The target is a bacterial HMA domain-containing protein.

Target sequence: MNKILSILLLASMAFANQNFVIKVEGMHCPLCTAMVRKALLNVDGVISAKASLHDKTARVETKDGVSEKQLLDAVATTGYTGEIVK

Starting minibinder sequence: SPPAREAIEAVFRRSFRAFEAGANKPPSEEAREMFEEFMREILPKLLERGPSSPEEVVRLMEEENQ

Computed backbone of the complex, before any changes:
């Protein structure tokens, strides 16, 4: 009985989506934002990514379990440096 | 059309300079290749829309990043 309850609790931990805001100061052009967006979308578990040139941020929605490190590493593959905001 | 192509080329040239200047260290060859691939991918979409100014090109590119 306790094992079944534990399994159900673990399954329920996968239902909360996460939202991240990543500041990428180096994004100065629309193609730069597209490149960062595509790199983030390639991370397993990322649901959506939107990059804004206006405030130089990428807003990322993910499944539970995606870490800040995974997202920042993805941004780093583009040659830019990201920083998690909050 | 020639006006659309001129506007797109102006924005692409400006974007390439910004890409190189914006990184904390020189972009890797992989990052440059990704940037060039995106330029090639977006070009036909921009030509289809027919922008007449660099400002319109920028607006259209931002729409694609939604």

All structures and binding outcomes described here are computed predictions, and none comes from a measurement.

## Mutant 1: position 9

Q: What does Glu9→Asp, in helix 1 of the binder, do to the starting sequence?

A: Predicted affinity is essentially unchanged. Neither side chain makes a lasting contact with the target, so shortening this one while keeping its negative charge probably alters little at the interface. The starting design remains the parent sequence.

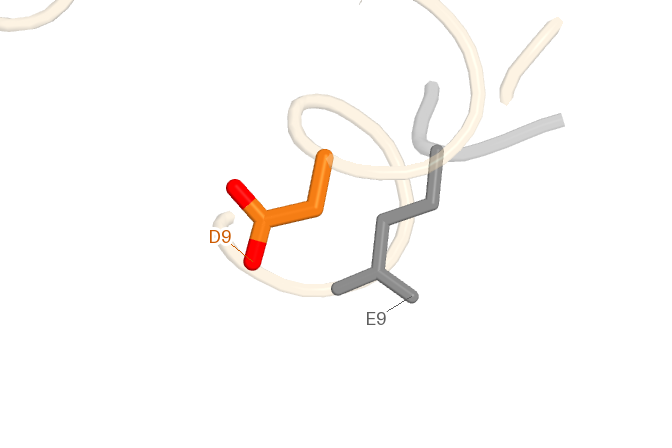
Glu9→Asp is shown with the old side chain in gray and the new one in orange; target residues, blue in these close-ups, are too distant to appear here. Only one of the repeated predictions is pictured each time, with dashes for its possible hydrogen bonds; some don't hold up in repeat predictions, and the text doesn't count them.

## Mutant 2: position 30

Q: What happens when Glu30→Arg reverses a charge in helix 2?

A: The mutant is predicted to bind much better and becomes the parent sequence. Neither residue touches the target consistently, so direct contacts do not explain the gain. Elsewhere, binder Phe16 and Phe19 now meet target Leu31 in place of binder Phe12 and Met39. The backbone of binder Ala18 gains a hydrogen bond to target His28, and binder Ser15 leaves target Cys29. The binder may be settling into a somewhat different position.

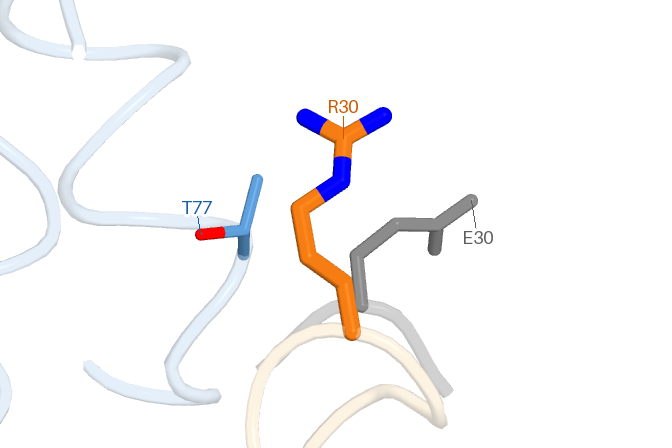
Glu30→Arg is shown near target Thr77, with the old binder laid onto the new pose.

## Mutant 3: position 22

Q: How does the binder respond to Gly22→Ser at the end of helix 1?

A: Predicted affinity decreases sharply, and the parent sequence stays. Gly22 lightly brushes target Gly26, His28 and Tyr80, whereas the serine mutant cannot be placed reliably on the target. In this parent's arrangement, there may be too little room for a side chain.

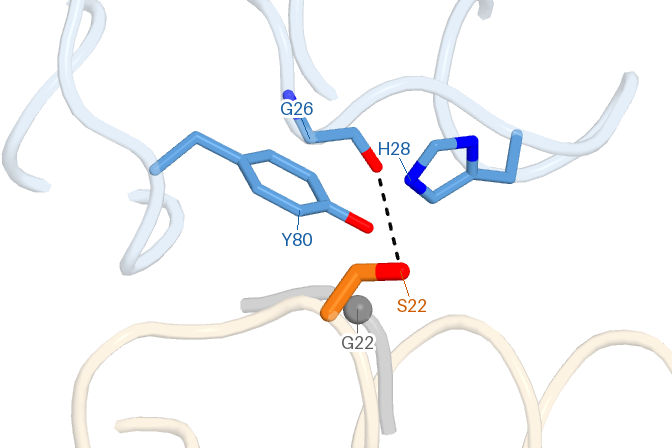
Gly22→Ser is shown with target Gly26, His28 and Tyr80.

## Mutant 4: positions 22, 23, 24 and 35

Q: What about Gly22→Arg + Ala23→Gln + Asn24→Asp + Phe35→His, running from helix 1 through the loop into helix 2?

A: This mutant is predicted to bind much worse and is discarded. In the parent sequence, Ala23 rests against target Gly79 and Tyr80, Asn24 hydrogen-bonds to target Gly79 and Thr81, and Phe35 covers target Leu31 and Met35. The mutant yields no dependable complex. Crowding around the loop and a more polar ring at position 35 are both plausible causes, but no single change can be blamed.

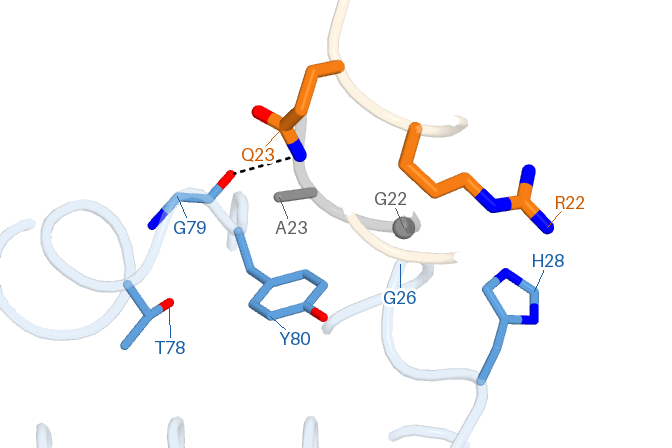
Gly22→Arg + Ala23→Gln are shown with target Gly26, His28, Thr78, Gly79 and Tyr80.

## Mutant 5: position 65

Q: What follows from Asn65→Tyr at the end of helix 3?

A: Predicted affinity is much lower, so asparagine stays. Binder Asn65 lies against target Ala34, and its backbone hydrogen-bonds to target Arg37. With tyrosine, the binder's placement becomes uncertain. A bulky ring may not fit so close to the target helix.

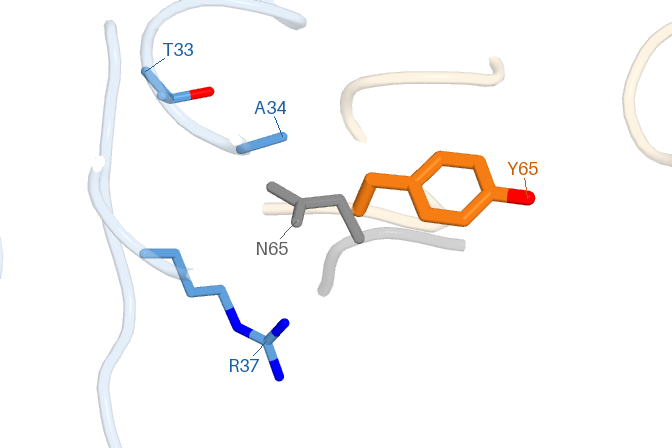
Asn65→Tyr is shown with target Thr33, Ala34 and Arg37.

## Mutant 6: position 19

Q: How does Phe19→Glu in helix 1 fare?

A: It is predicted to bind far worse, and Phe19 is retained. The binder's ring sits among target Leu31, Cys32, Met35, Thr78 and Tyr80, and its backbone hydrogen-bonds to that tyrosine. No trustworthy bound structure emerges with glutamate. The likely problem is that it removes hydrophobic contact and brings a charge to a largely nonpolar patch.

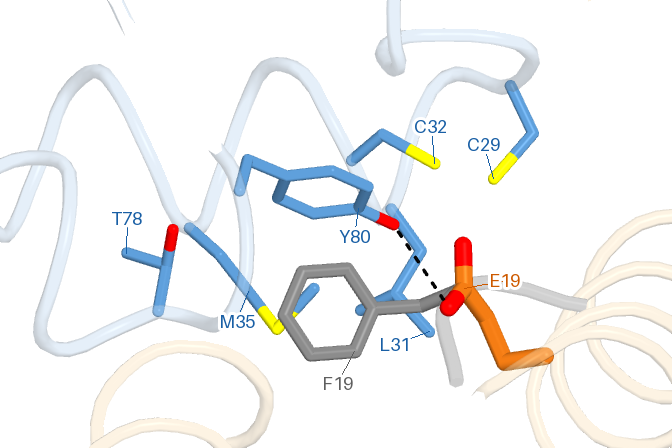
Phe19→Glu is shown with target Cys29, Leu31, Cys32, Met35, Thr78 and Tyr80.

## Mutant 7: positions 18, 38, 42 and 58

Q: What comes of Ala18→Ile + Phe38→Ala + Ile42→Met + Val58→Asp, spread over all three helices?

A: Predicted affinity increases, and all four changes enter the parent sequence. In helix 1, Ile18 lies against target His28 and Cys29, where alanine offered a backbone hydrogen bond to the histidine. In helix 2, Phe38 touched target Leu31 and Ala34, while the smaller Ala38 meets target Met35. Binder Met42 reaches target Leu31, which isoleucine did not steadily do. In helix 3, Asp58 only grazes target Pro30, against which valine rested.

Binder Phe12, Ser15 and Ala31 also pick up target Leu31, Cys29 and Thr78, respectively. Binder Phe16 and Phe19 leave target Leu31, and Phe19 also loses target Cys32. The redistributed hydrophobic bulk may fit better, but the credit belongs to the set.

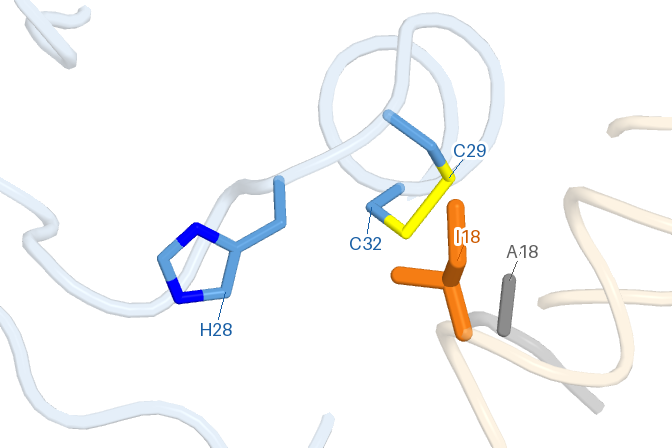
Ala18→Ile is shown with target His28, Cys29 and Cys32.

## Mutant 8: position 64

Q: What is the effect of Glu64→Tyr in helix 3?

A: Predicted affinity is lower, and the change is dropped. Both residues only skim target Arg37, but tyrosine gives up a negative charge that may attract the arginine. Binder Asn65 gains a hydrogen bond to target Thr33, while binder Phe35 and Met42 lose target Cys32 and Leu31, respectively.

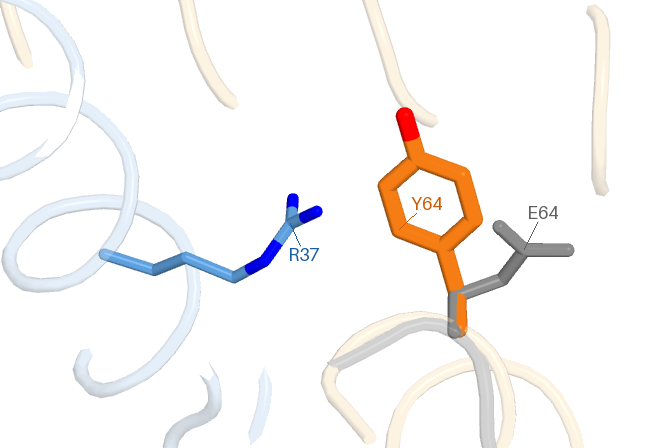
Glu64→Tyr is shown with target Arg37.

## Mutant 9: positions 12, 19, 23 and 31

Q: Where does Phe12→Leu + Phe19→Leu + Ala23→Glu + Ala31→Leu, in the first two helices and their connecting loop, take the design?

A: Predicted affinity decreases greatly, so the parent sequence stands. Leu12 and Leu19 hardly reach target Leu31 and Met35, which the respective phenylalanines covered. Position 23 has no stable contact either way. The binder's new leucine at 31 touches target Met35 as well as Thr78, but binder Met34, Phe35 and Met42 lose target Ala39, Cys32 and Leu31, respectively. Losing the rings may be the main cost, though it is not isolated here.

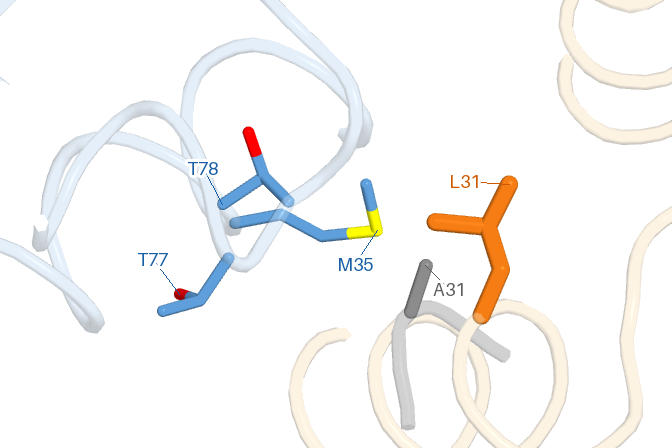
Binder Ala31→Leu is shown with target Met35, Thr77 and Thr78.

## Mutant 10: position 15

Q: What does Ser15→Asn do in helix 1?

A: The mutant is predicted to bind better and takes over as the parent sequence. Asn15 keeps serine's contacts with target Cys29 and Leu31 and adds a hydrogen bond to the backbone of that leucine. Its amide reaches farther than serine's hydroxyl, which probably lets it satisfy a backbone polar group while remaining compact.

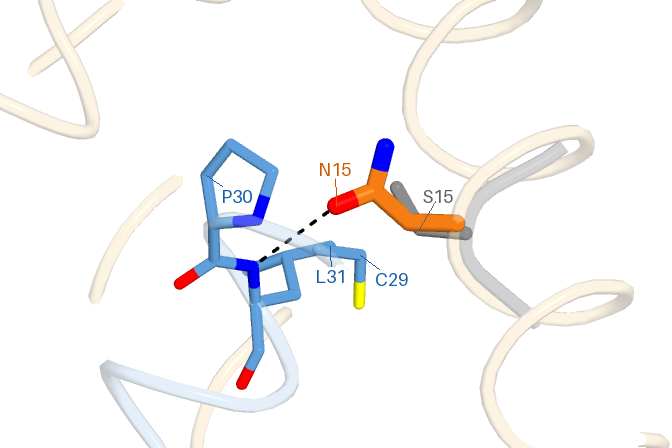
Ser15→Asn is shown with target Cys29, Pro30 and Leu31.

## Mutant 11: position 22

Q: How does Gly22→Ser, at the end of helix 1, behave in the present parent sequence?

A: Predicted affinity is about the same, and glycine is kept. Gly22 now has no persistent target contact, while Ser22 hydrogen-bonds to target Tyr80 and the backbone of target Gly26. Binder Phe19 gains target Tyr80, but binder Phe35 and Ala38 lose target Cys32 and Ala34, so gains and losses may cancel. The same change was very costly in mutant 3, which shows how much its predicted effect depends on the surrounding sequence.

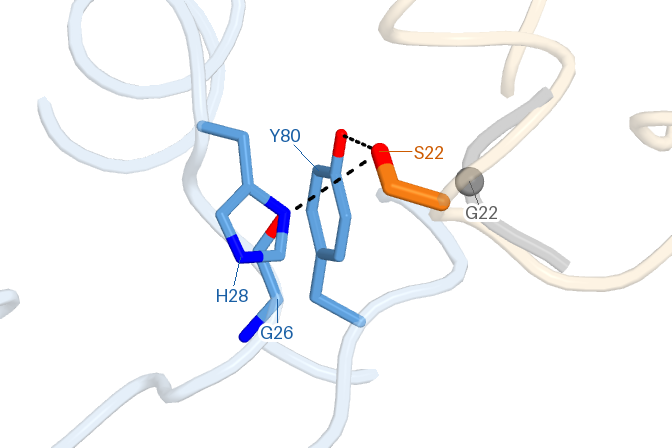
Gly22→Ser is shown beside target Gly26, His28 and Tyr80.

## Mutant 12: position 15

Q: What happens with Asn15→Arg in helix 1?

A: The mutant is predicted to bind much worse, and Asn15 stays. Asparagine fits against target Cys29 and Leu31 and bonds to the latter's backbone, whereas arginine leaves the complex poorly defined. A long, charged side chain is probably hard to accommodate where the small serine and asparagine both fit.

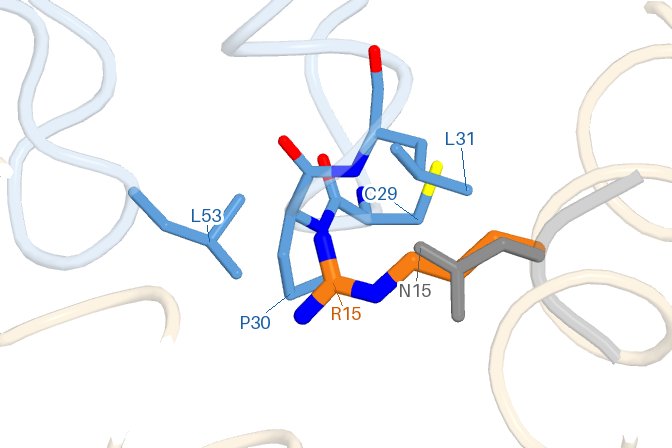
Asn15→Arg is shown with target Cys29, Pro30, Leu31 and Leu53, the mutant laid onto the parent's pose.

## Mutant 13: position 19

Q: What is the result of Phe19→Val in helix 1?

A: Predicted affinity is far lower, and the change is not kept. Phe19 rests on target Met35, while valine makes only glancing contact with target Cys29, Cys32, Met35 and Tyr80. Binder Ala31, Met34 and Phe35 also lose target Thr78, Met35 and Cys32, respectively. Taken with the glutamate and leucine mutants, this suggests that the site needs the size and reach of a ring as well as hydrophobicity.

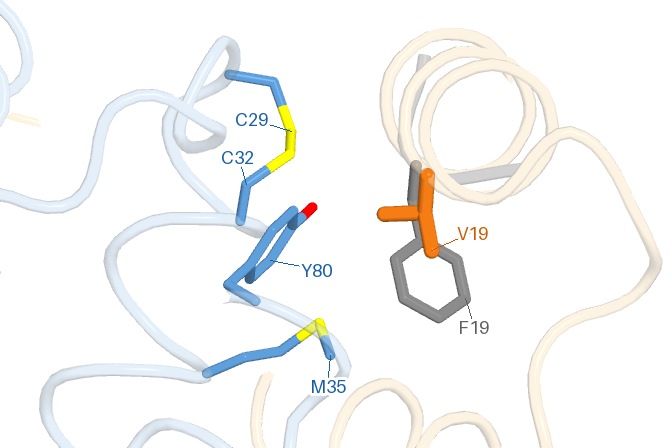
Phe19→Val is shown with target Cys29, Cys32, Met35 and Tyr80.

## Mutant 14: positions 30, 62, 64 and 66

Q: How does Arg30→Lys + Glu62→Val + Glu64→Gln + Gln66→Glu, in helix 2, helix 3 and the tail, compare with the parent sequence?

A: It is predicted to bind worse and is set aside. Lys30 touches target Thr77, as Arg30 by now does. Position 62 still meets target Pro30, and position 64 still skims target Arg37. Glu66 brushes target Ser52 in addition to Lys50 and Ala51, and binder Asn65 trades close packing with target Thr33 for a hydrogen bond. These small differences do not clearly explain the loss.

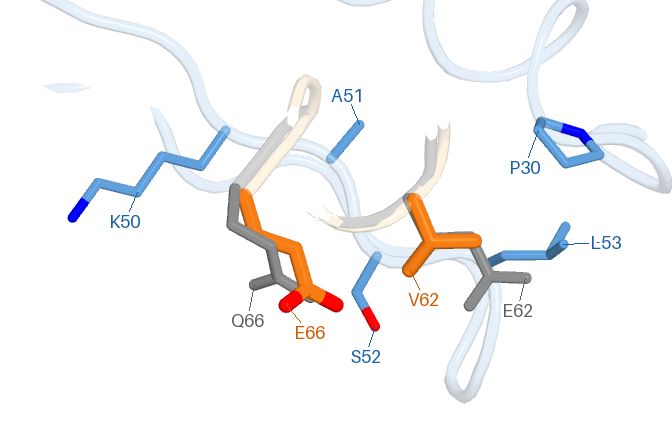
Gln66→Glu + Glu62→Val are shown with target Pro30, Lys50, Ala51, Ser52 and Leu53.

## Mutant 15: positions 15, 41, 62 and 64

Q: What should we expect from Asn15→Gln + Glu41→Arg + Glu62→Ala + Glu64→Asp, across the three helices?

A: Predicted affinity decreases, leaving the parent sequence in place. Gln15 preserves asparagine's contacts, including the hydrogen bond, and adds target Pro30. However, the salt bridge from binder Glu41 to target Lys38 gives way to neighboring positive charges. Ala62 and Asp64 fall out of contact, binder Phe35 loses target Cys32, and binder Ala38 loses target Ala34 and Met35. Repulsion at position 41 is a plausible contributor, although it is not tested alone.

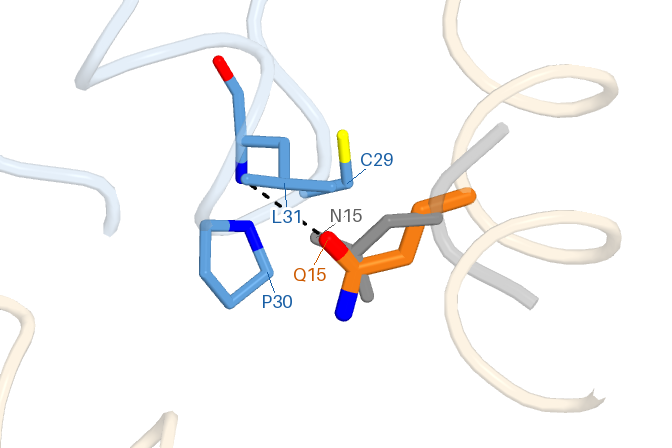
Asn15→Gln is shown with target Cys29, Pro30 and Leu31.

## Mutant 16: position 13

Q: What happens when Arg13→Glu reverses a charge in helix 1?

A: The mutant is predicted to bind about as well as the parent sequence, which is retained. Neither residue engages the target in any sustained way, so the charge here seems to matter little.

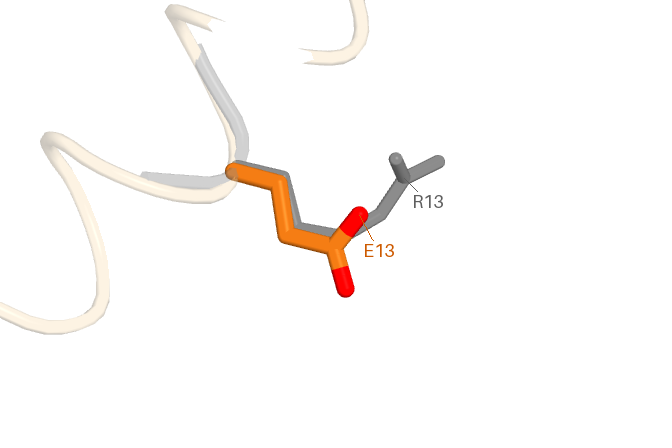
Arg13→Glu is shown with no target residue near enough to draw.

## Mutant 17: positions 15, 30, 41 and 65

Q: How does the design fare with Asn15→Tyr + Arg30→Phe + Glu41→Ile + Asn65→Met, which involves every helix?

A: Predicted affinity is much lower, and none of the changes is carried forward. In the parent sequence, Asn15 bonds to the backbone of target Leu31, Arg30 touches target Thr77, and Glu41 pairs with target Lys38. Binder Asn65 bonds to the backbones of target Pro30 and Ala51 and lies against target Thr33 and Ala34. The mutant has no reliable bound arrangement. Its more hydrophobic side chains probably cannot replace these polar interactions, though their separate costs are unknown.

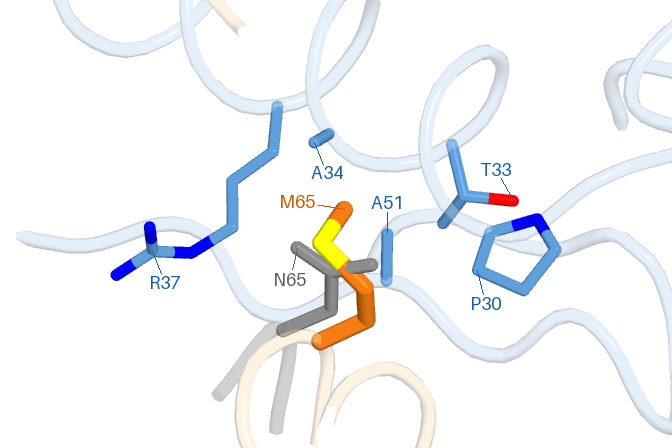
Asn65→Met is shown with target Pro30, Thr33, Ala34, Arg37 and Ala51, the mutant laid onto the parent's pose.

## Mutant 18: positions 15, 37, 58 and 66

Q: What about Asn15→Ser + Glu37→Gln + Asp58→Asn + Gln66→Met, one change in each helix and one in the tail?

A: The mutant is predicted to bind worse, so the parent sequence holds. Ser15 still touches target Cys29 and Leu31 but lacks the hydrogen bond. Binder Gln37 loses glutamate's contact with target Lys38, and binder Phe35 leaves target Cys32. In return, binder Asn58 and Met66 settle against target Pro30 and Ser52, and binder Asn65 bonds to target Thr33. Mutant 10 suggests that returning to serine accounts for some of the loss.

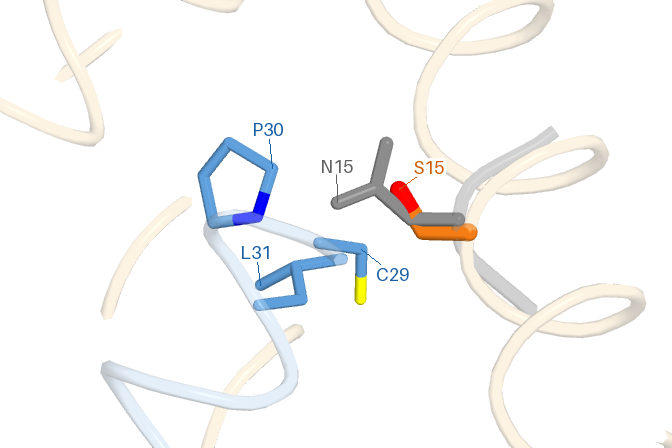
Asn15→Ser is shown with target Cys29, Pro30 and Leu31.

## Mutant 19: position 55

Q: What does Glu55→Asp do in helix 3?

A: Predicted affinity hardly moves, and the parent sequence is kept. Neither acid has a regular partner on the target, which probably makes their difference in length unimportant.

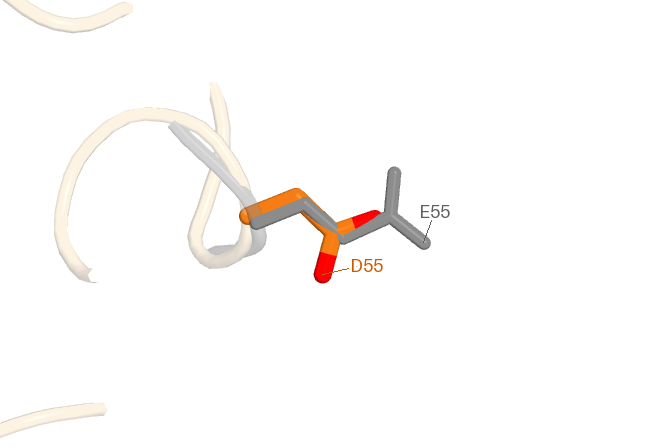
Glu55→Asp is shown with no target residue within drawing distance.

## What this target wants

The best design overall is mutant 10, which is predicted to bind much better than the start and has a confidently modelled interface. It carries Ser15→Asn + Ala18→Ile + Glu30→Arg + Phe38→Ala + Ile42→Met + Val58→Asp.

Final sequence: SPPAREAIEAVFRRNFRIFEAGANKPPSERAREMFEEAMREMLPKLLERGPSSPEEVDRLMEEENQ

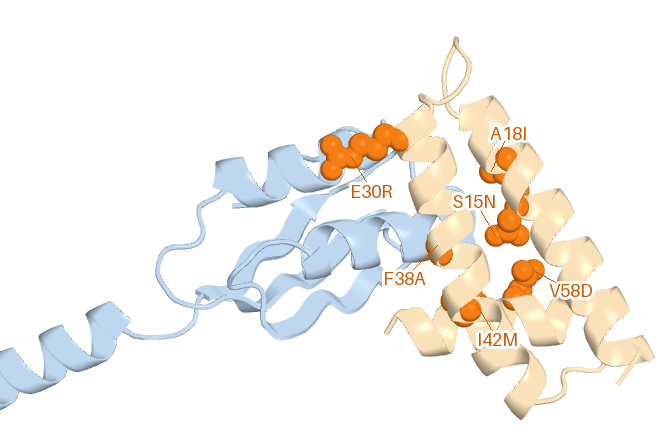
The whole final complex is shown with the target in pale blue, the binder in pale orange and the side chains that differ from the start as orange spheres.

The predictions favor a hydrophobic face built around target Leu31 and Met35. Binder Phe12, Phe35, Met39, Met42 and Met61 gather around the leucine, while binder Phe19, Met34, Phe35 and Ala38 meet the methionine. The case for a large aromatic side chain is clearest at position 19. Binder Ile18, against target His28 and Cys29, is favored as part of a set with Ala38, Met42 and Asp58.

Around that face, the predictions favor specific polar partners: a compact Asn15 for the backbone of target Leu31, Asn65 for the backbone of target Pro30 and, less certainly, acidic residues at 41 and 64 near target Lys38 and Arg37. Arginine is strongly preferred to glutamate at binder position 30, although direct contacts do not explain why.

The predictions argue against a small or charged residue at binder position 19, arginine at 15, tyrosine at 64 or 65, and probably a positive charge facing target Lys38. Glycine is the safer choice at 22, where tolerance of serine depends on the rest of the binder. Positions 9, 13 and 55 lie outside the interface and accept the changes tried with little effect on predicted affinity.